The target is a flavodoxin domain-containing protein from Gordonia: MNKALLICVSVSQGNTRRVAEAMAGALDAKVVEPEEVSADDLTAYDLVGFGSGIFYQRFHSRLRECVTSLPAGGMSGRAFVYGTSGFAPLTTKPLTRGLERAGFTVVGEFCCRGYDTSPPFGWFGGAKRGRPDETDLEAAQSFAQTLVR

The starting design is a helical minibinder of 91 residues: DLISKVLSMLLRFLDRFYKKFSPEQRKFAKEIRRIIKEFKNNKSGPKQILDELEKVKKKIEKSKEKYEFLEDLIDFIMKIAKRELRRLKKR

Co-folded model of the target and the binder:
């Protein structure tokens, strides 16, 4: 029996929240913001997802700070990272290394595109309008299913 | 102007992450960088910029490696060029 939690920072178009909600069903997980849980709360979960929008190749600062605040070696469960972005992310390693430092076993990552109107994209009609689409959300569900099997 | 400012931002962005690219990705990144400079410096018009970018995109699509970041960059520069081309046609 696996108890799962999804930590989500979604600030603009709600892109990452849509991805988190798509995975929540497969994981039987609730979706929370990082400020709703403490490091001690996270020790109750077998699987924790850490996700945000990715802007300028960086996860949102609230998510990065959540991970850096975790005590080294204080965690023992599984973690994964997820996100949405207008441009494909080049790396998730700063975030995943922080999770490993905290003691998590990082078991995967899932990123897809999302409608991005941050500058400079918004000045030219945005990037990836219409994303996440239903195919993206199905891919998120499939990814989440691999983590429970 | 706005286009020149945005193209400068894209050059700095590309250069910042250059070391994360594989050797083949760097080859395409260099082509994209040259095209951005031609566009920014008015050495090529938007129609020529679109033609050059489409050629790079086709080469990338035939490659075995994933180049999603570079494809996203190409697509955005093409959006800028298409907007400029429409502006010039209204004159």
């Amino acid at each position: 029996m696996n108890k799962a939690l999804l930590i989500c920072v979604s600030v603009s178009q709600g892109n990452t929240r849509r991805v988190a909600e798509a995975m929540a069903g497969a994981l039987d997980a609730k979706v929370v913001e990082p400020e709703e849980v403490s490091a001690d709360d996270l020790t109750a979960y077998d699987l924790v997802g850490f996700g945000s929008g990715i802007f300028y190749q960086r996860f949102h600062s609230r998510l990065r700070e959540c991970v850096t605040s975790l005590p080294a070696g204080g965690m023992s469960g599984r973690a994964f990272v997820y996100g949405t972005s207008g441009f494909a992310p080049l790396t998730t390693k700063p975030l995943t290394r922080g999770l490993e430092r905290a003691g998590f076993t990082v078991v995967g990552e899932f990123c897809c595109r999302g409608y991005d109107t941050s500058p400079p994209f918004g000045w030219f009609g945005g990037a990836k309008r219409g994303r996440p689409d239903e195919t993206d959300l199905e891919a998120a569900q499939s990814f989440a299913q691999t983590l429970v099997r | 102007d706005l286009i020149s400012k945005v193209l400068s931002m894209l050059l700095r962005f590309l250069d910042r992450f250059y070391k994360k690219f594989s050797p083949e990705q760097r080859k395409f990144a260099k082509e994209i960088r040259r095209i951005i400079k031609e566009f920014k410096n008015n050495k090529s018009g938007p129609k020529q910029i679109l033609d050059e970018l489409e050629k790079v995109k086709k080469k990338i699509e035939k490659s075995k490696e994933k180049y999603e970041f570079l494809e996203d960059l190409i697509d955005f520069i093409m959006k800028i060029a298409k907007r400029e081309l429409r502006r010039l046609k209204k004159r």

The site on the target combines a hydrophobic helical patch (P120, F121, W123 and F124) with loops carrying Y56, Q57, F87, A88 and L90, and the positively charged R113 and K128. The binder covers it with helices 1 and 4, offering mostly nonpolar side chains along with the acidic E68 and D72.

All structures and outcomes here come from computation, and no affinity has been measured. Each mutant carries substitutions in the binder and is compared with the reference, the best design so far.

## Position 5

What happens with K to E at position 5?

Result: The substitution is expected to reduce affinity sharply. The binder's K5, in helix 1, has no stable contact with the target, yet the mutant cannot be placed reliably. Reversing the charge might alter the electrostatics, but the contacts do not explain the loss.

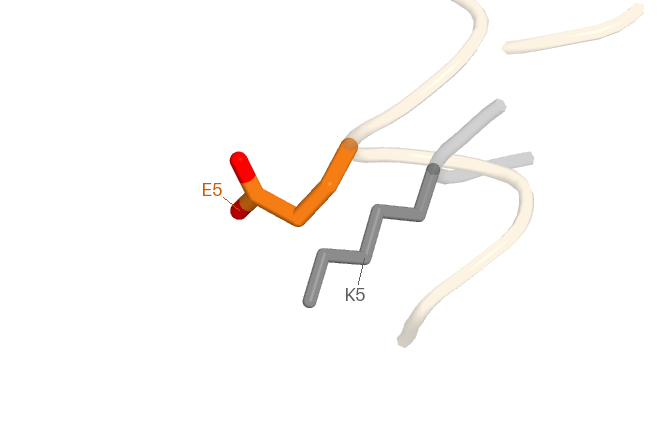
K to E at position 5, with no target residue near enough to draw; close-ups show the old side chain in gray, the new in orange and target residues in blue. Each close-up shows one of several predicted models, with close polar atoms joined by dashes; the text goes by what most predictions agree on, which may be fewer bonds.

## Asparagine at 72

How does D to N at position 72 fare?

Result: A large drop in affinity is predicted. From helix 4, D72 touches the target's F87, hydrogen bonds to the backbone of A88 and forms salt bridges with R113 and K128. Asparagine is similar in size but neutral, and the binding mode becomes uncertain, suggesting that the charge matters.

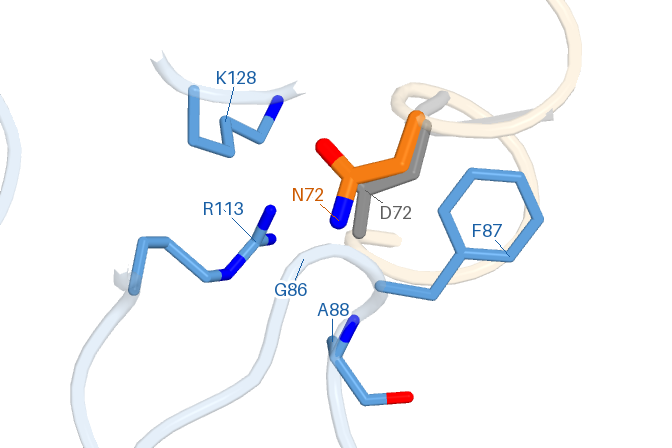
D to N at position 72, overlaid on the reference pose beside target G86, F87, A88, R113 and K128.

## Glutamine at 72

What about D to Q at position 72?

Result: This too is expected to reduce affinity greatly. Glutamine can hydrogen bond, but it cannot replace the salt bridges to the target's R113 and K128. No dependable model of the complex emerges.

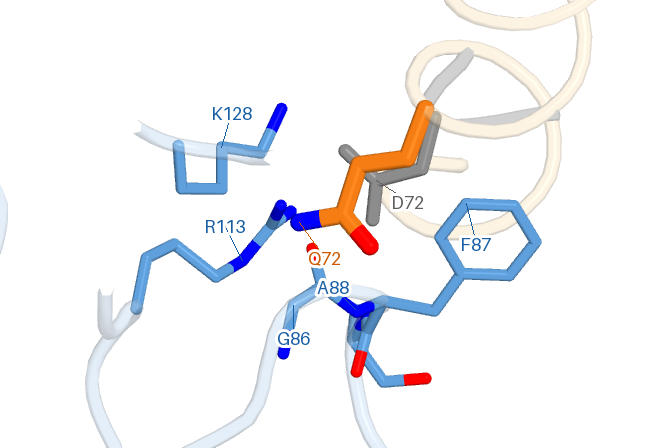
D to Q at position 72, overlaid on the reference pose near target F87, A88, R113 and K128.

## Positions 17 and 72

What follows from F to L at position 17 together with D to K at position 72?

Result: Predicted affinity falls steeply. In the reference, F17 of helix 1 rests against the target's Q57 and L90, while the mutant's placement is unresolved. Lysine at 72 would bring a positive charge toward the target's R113 and K128, so repulsion is plausible, though the substitutions cannot be judged separately.

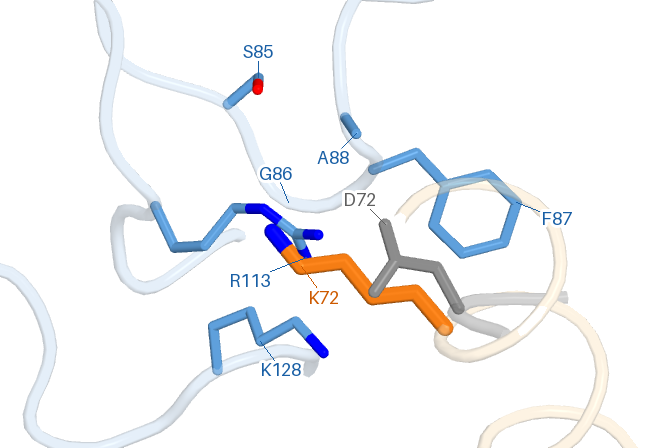
D to K at position 72, overlaid on the reference pose near target F87, A88, R113 and K128.

## Position 6

What does V to I at position 6 do?

Result: It is expected to reduce affinity. Like valine, isoleucine reaches from helix 1 to the target's P120, W123 and F124, but the binder's L2 loses contact with F124. The extra carbon may crowd an already snug fit.

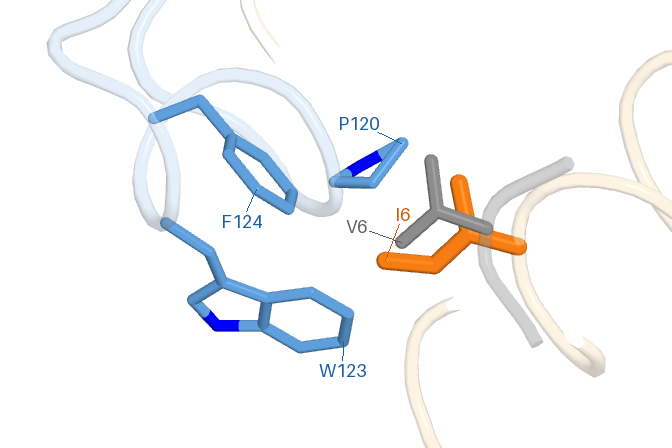
V to I at position 6, with target P120, W123 and F124.

## Positions 76 and 80

How does the binder respond to F to Q at position 76 plus I to T at position 80?

Result: The pair is expected to reduce affinity substantially. Both positions lie in helix 4, where F76 meets the target's F87, P120, F121 and F124, and I80 also meets F124. The mutant has no reliable docking arrangement. Polar side chains probably cover this oily surface poorly, although the share of each is unknown.

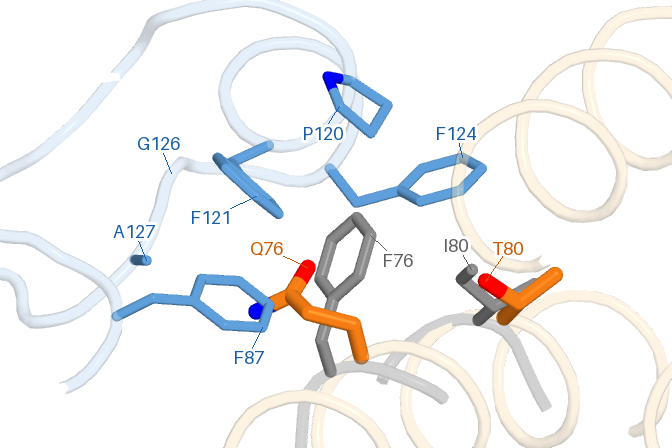
F to Q at position 76 and I to T at position 80, with target F87, P120, F121 and F124.

## Position 80

What comes of I to F at position 80?

Result: Affinity is predicted to fall. Isoleucine sits against the target's F124, and with phenylalanine the complex is no longer modelled with confidence. The ring may be too bulky for the space, even beside an aromatic partner.

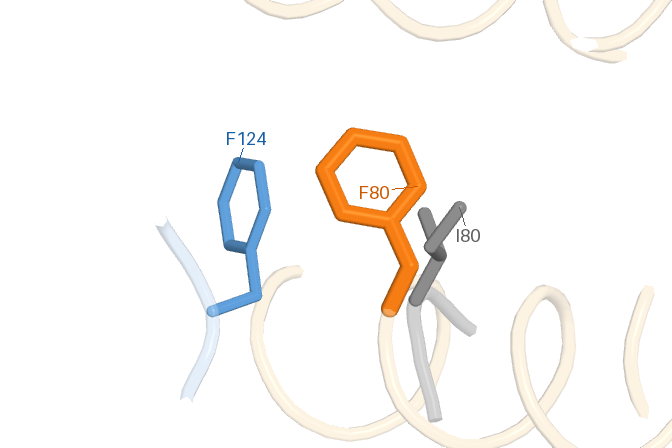
I to F at position 80, with target F124.

## Arginine at 73

What is the effect of L to R at position 73?

Result: The change is expected to reduce affinity. L73, in helix 4, leans on the target's F87, whereas the mutant's contacts are uncertain. A long, charged side chain is probably costly to bury at this nonpolar spot.

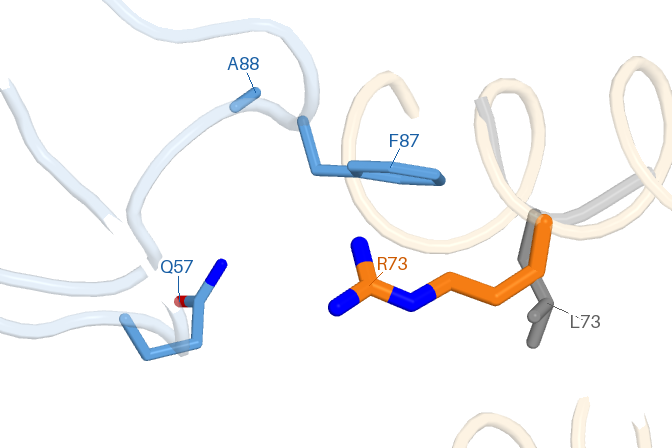
L to R at position 73, with target Q57, F87 and A88.

## Position 68

How does E to K at position 68 turn out?

Result: Much weaker binding is predicted. E68, in helix 4, forms a salt bridge with the target's R113. Lysine would replace that attraction with repulsion, which may be why no convincing bound arrangement appears.

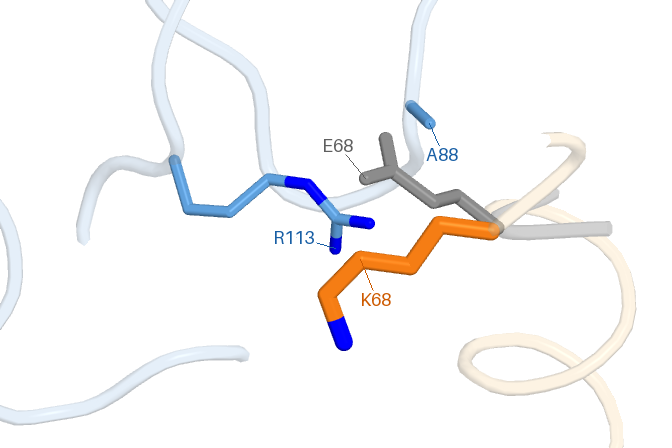
E to K at position 68, overlaid on the reference pose beside target A88 and R113.

## Valine at 73

What happens with L to V at position 73?

Result: Expected affinity is essentially unchanged, and the starting design remains the reference. Valine keeps the contact with the target's F87, and the binder's I3 gains one with F124. A smaller nonpolar residue apparently serves here where arginine does not.

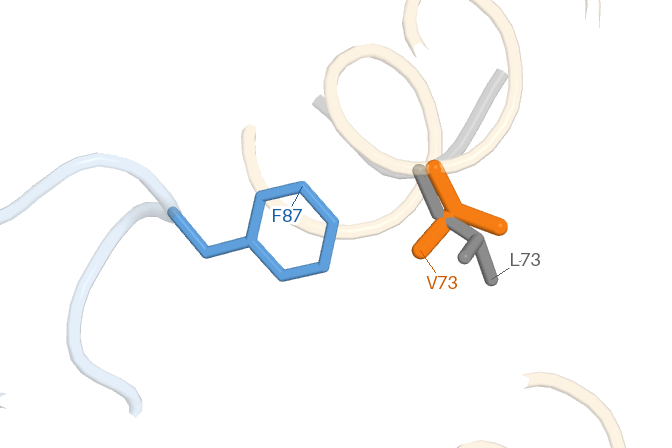
L to V at position 73, with target F87.

## Position 13

What does F to L at position 13 do?

Result: It is expected to enhance affinity, and this mutant becomes the reference. Leucine, in helix 1, retains the contacts with the target's Y56, Q57 and F87. Nearby, the binder's I3 and L10 now reach the target's F124 and F87 respectively, and a backbone hydrogen bond links binder M9 with target Y56. The smaller side chain may let the whole helix settle closer.

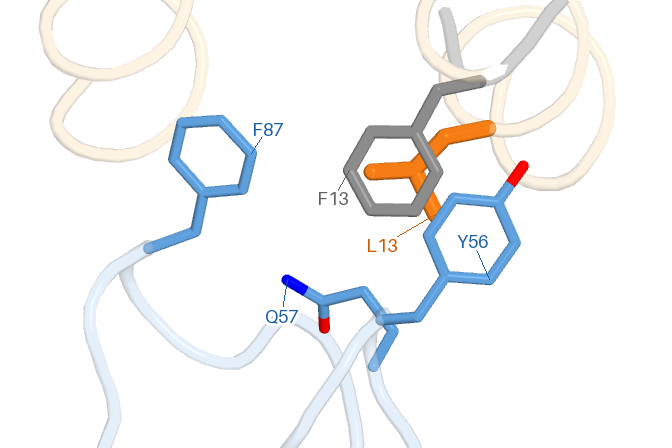
F to L at position 13, with target Y56, Q57 and F87.

## Arginine at 2

How does L to R at position 2 fare?

Result: Predicted affinity rises, so the substitution is carried forward. Arginine, near the start of helix 1, touches the target's W123 and F124 as leucine does. Its long stem and flat charged tip can both lie against aromatic rings.

Other contacts shift. The binder's K5 gains the target's W123, and M9 and L10 gain F121. Meanwhile, binder M9 loses its hydrogen bond with Y56, and binder L13 and F76 part from the target's F87 and P120 respectively. The benefit may come from this overall rearrangement.

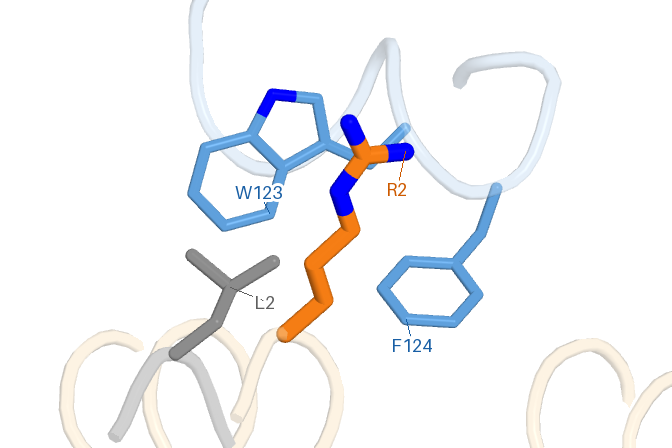
L to R at position 2, with target W123 and F124.

## Positions 5 and 80

What follows from K to E at position 5 combined with I to V at position 80?

Result: Together they are expected to enhance affinity, and both enter the reference. E5 keeps lysine's contact with the target's W123, and V80 keeps isoleucine's with F124. The binder's F76 also touches F124, a starting contact missing from the previous reference.

Neither substitution can take sole credit. E5 alone is strongly unfavorable in the starting design, so its effect seems to depend on the surrounding sequence.

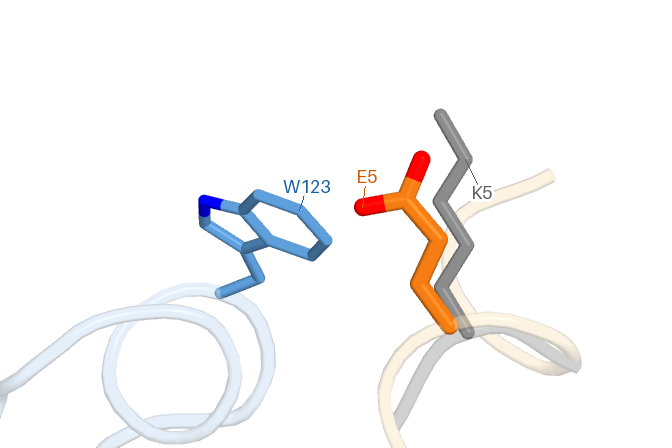
K to E at position 5, with target W123.

## Methionine at 2

What comes of R to M at position 2?

Result: Little change in affinity is expected, and the reference keeps R2. Methionine lies against the same target rings, W123 and F124, although the binder's R83 loses its hydrogen bond to the F124 backbone. A long side chain may matter more at position 2 than a positive charge.

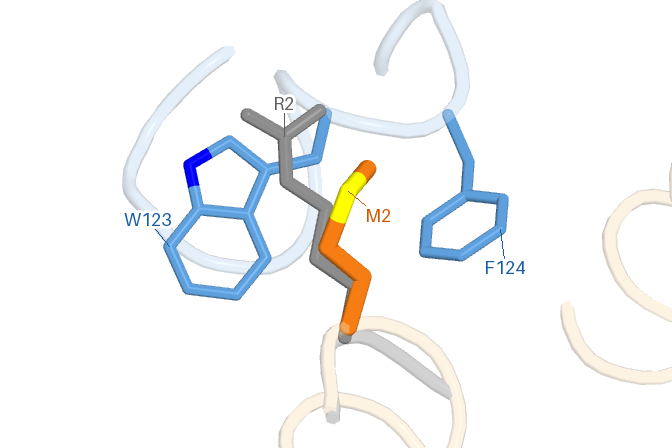
R to M at position 2, with target W123 and F124.

## Glutamate at 72

What is the effect of D to E at position 72?

Result: The substitution is expected to reduce affinity sharply. Glutamate preserves aspartate's interactions with the target's F87, A88, R113 and K128. However, binder L73 loses touch with target F87, and binder R83 loses its hydrogen bond to the F124 backbone. The extra length may displace helix 4, suggesting that charge alone is not enough.

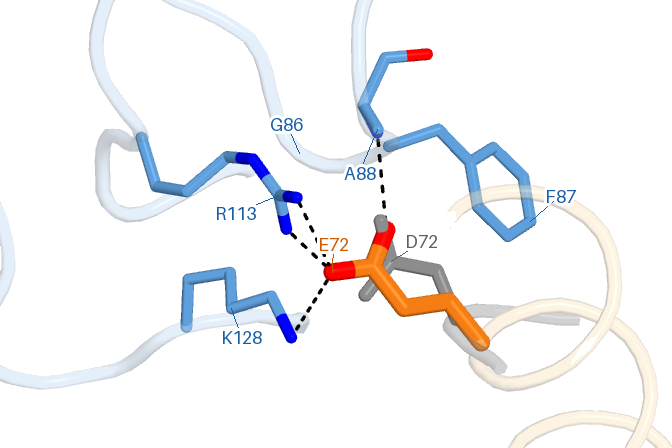
D to E at position 72, with target G86, F87, A88, R113 and K128.

## Position 62

How does K to R at position 62 turn out?

Result: Predicted affinity holds about level, and the reference stays as it is. Neither side chain makes a lasting contact with the target from this position in helix 3, and the charge is conserved.

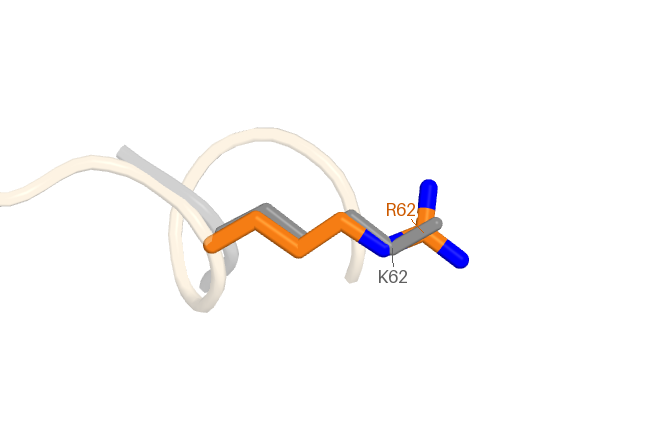
K to R at position 62, with no target residue near enough to draw.

## What the predictions favor

The best design overall has this sequence: DRISEVLSMLLRLLDRFYKKFSPEQRKFAKEIRRIIKEFKNNKSGPKQILDELEKVKKKIEKSKEKYEFLEDLIDFIMKVAKRELRRLKKR

It carries L to R at position 2, K to E at position 5, F to L at position 13 and I to V at position 80. Its interface is modelled with confidence, and its expected affinity is far above that of the starting design.

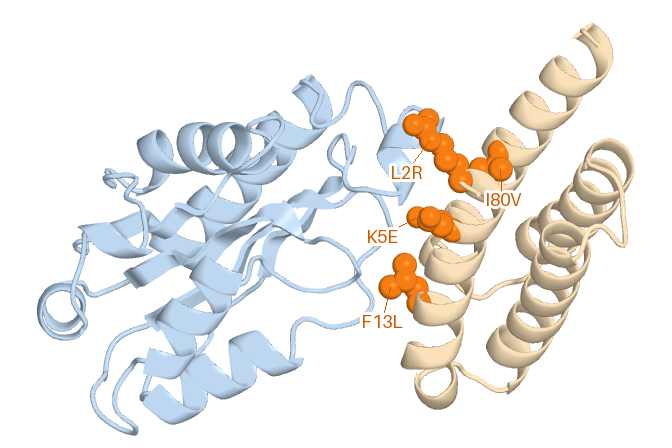
The final complex, with the target in pale blue, the binder in pale orange and side chains that differ from the start as orange spheres.

The predictions favor a binder with acidic side chains facing the target's R113 and K128. That means glutamate at 68 and specifically aspartate at 72, where neutral, positive and longer acidic replacements all fare poorly.

Alongside these, they favor a closely fitted nonpolar face. The binder's F76 spans the target's F87, F121 and F124, while F17 and F69 cover Q57 and L90, although none of these binder residues is tested alone. Moderate size suits the nearby positions: valine at 6, leucine at 13, leucine or valine at 73, and valine or isoleucine at 80. At position 2, a long arginine or methionine suits the target's W123 and F124.

The changes to avoid are positive charge at binder positions 68, 72 and 73, extra bulk at 6 and 80, and polar residues at 76 and 80 together. Glutamate at 5 calls for caution, since it is favored only in the company of R2, L13 and V80.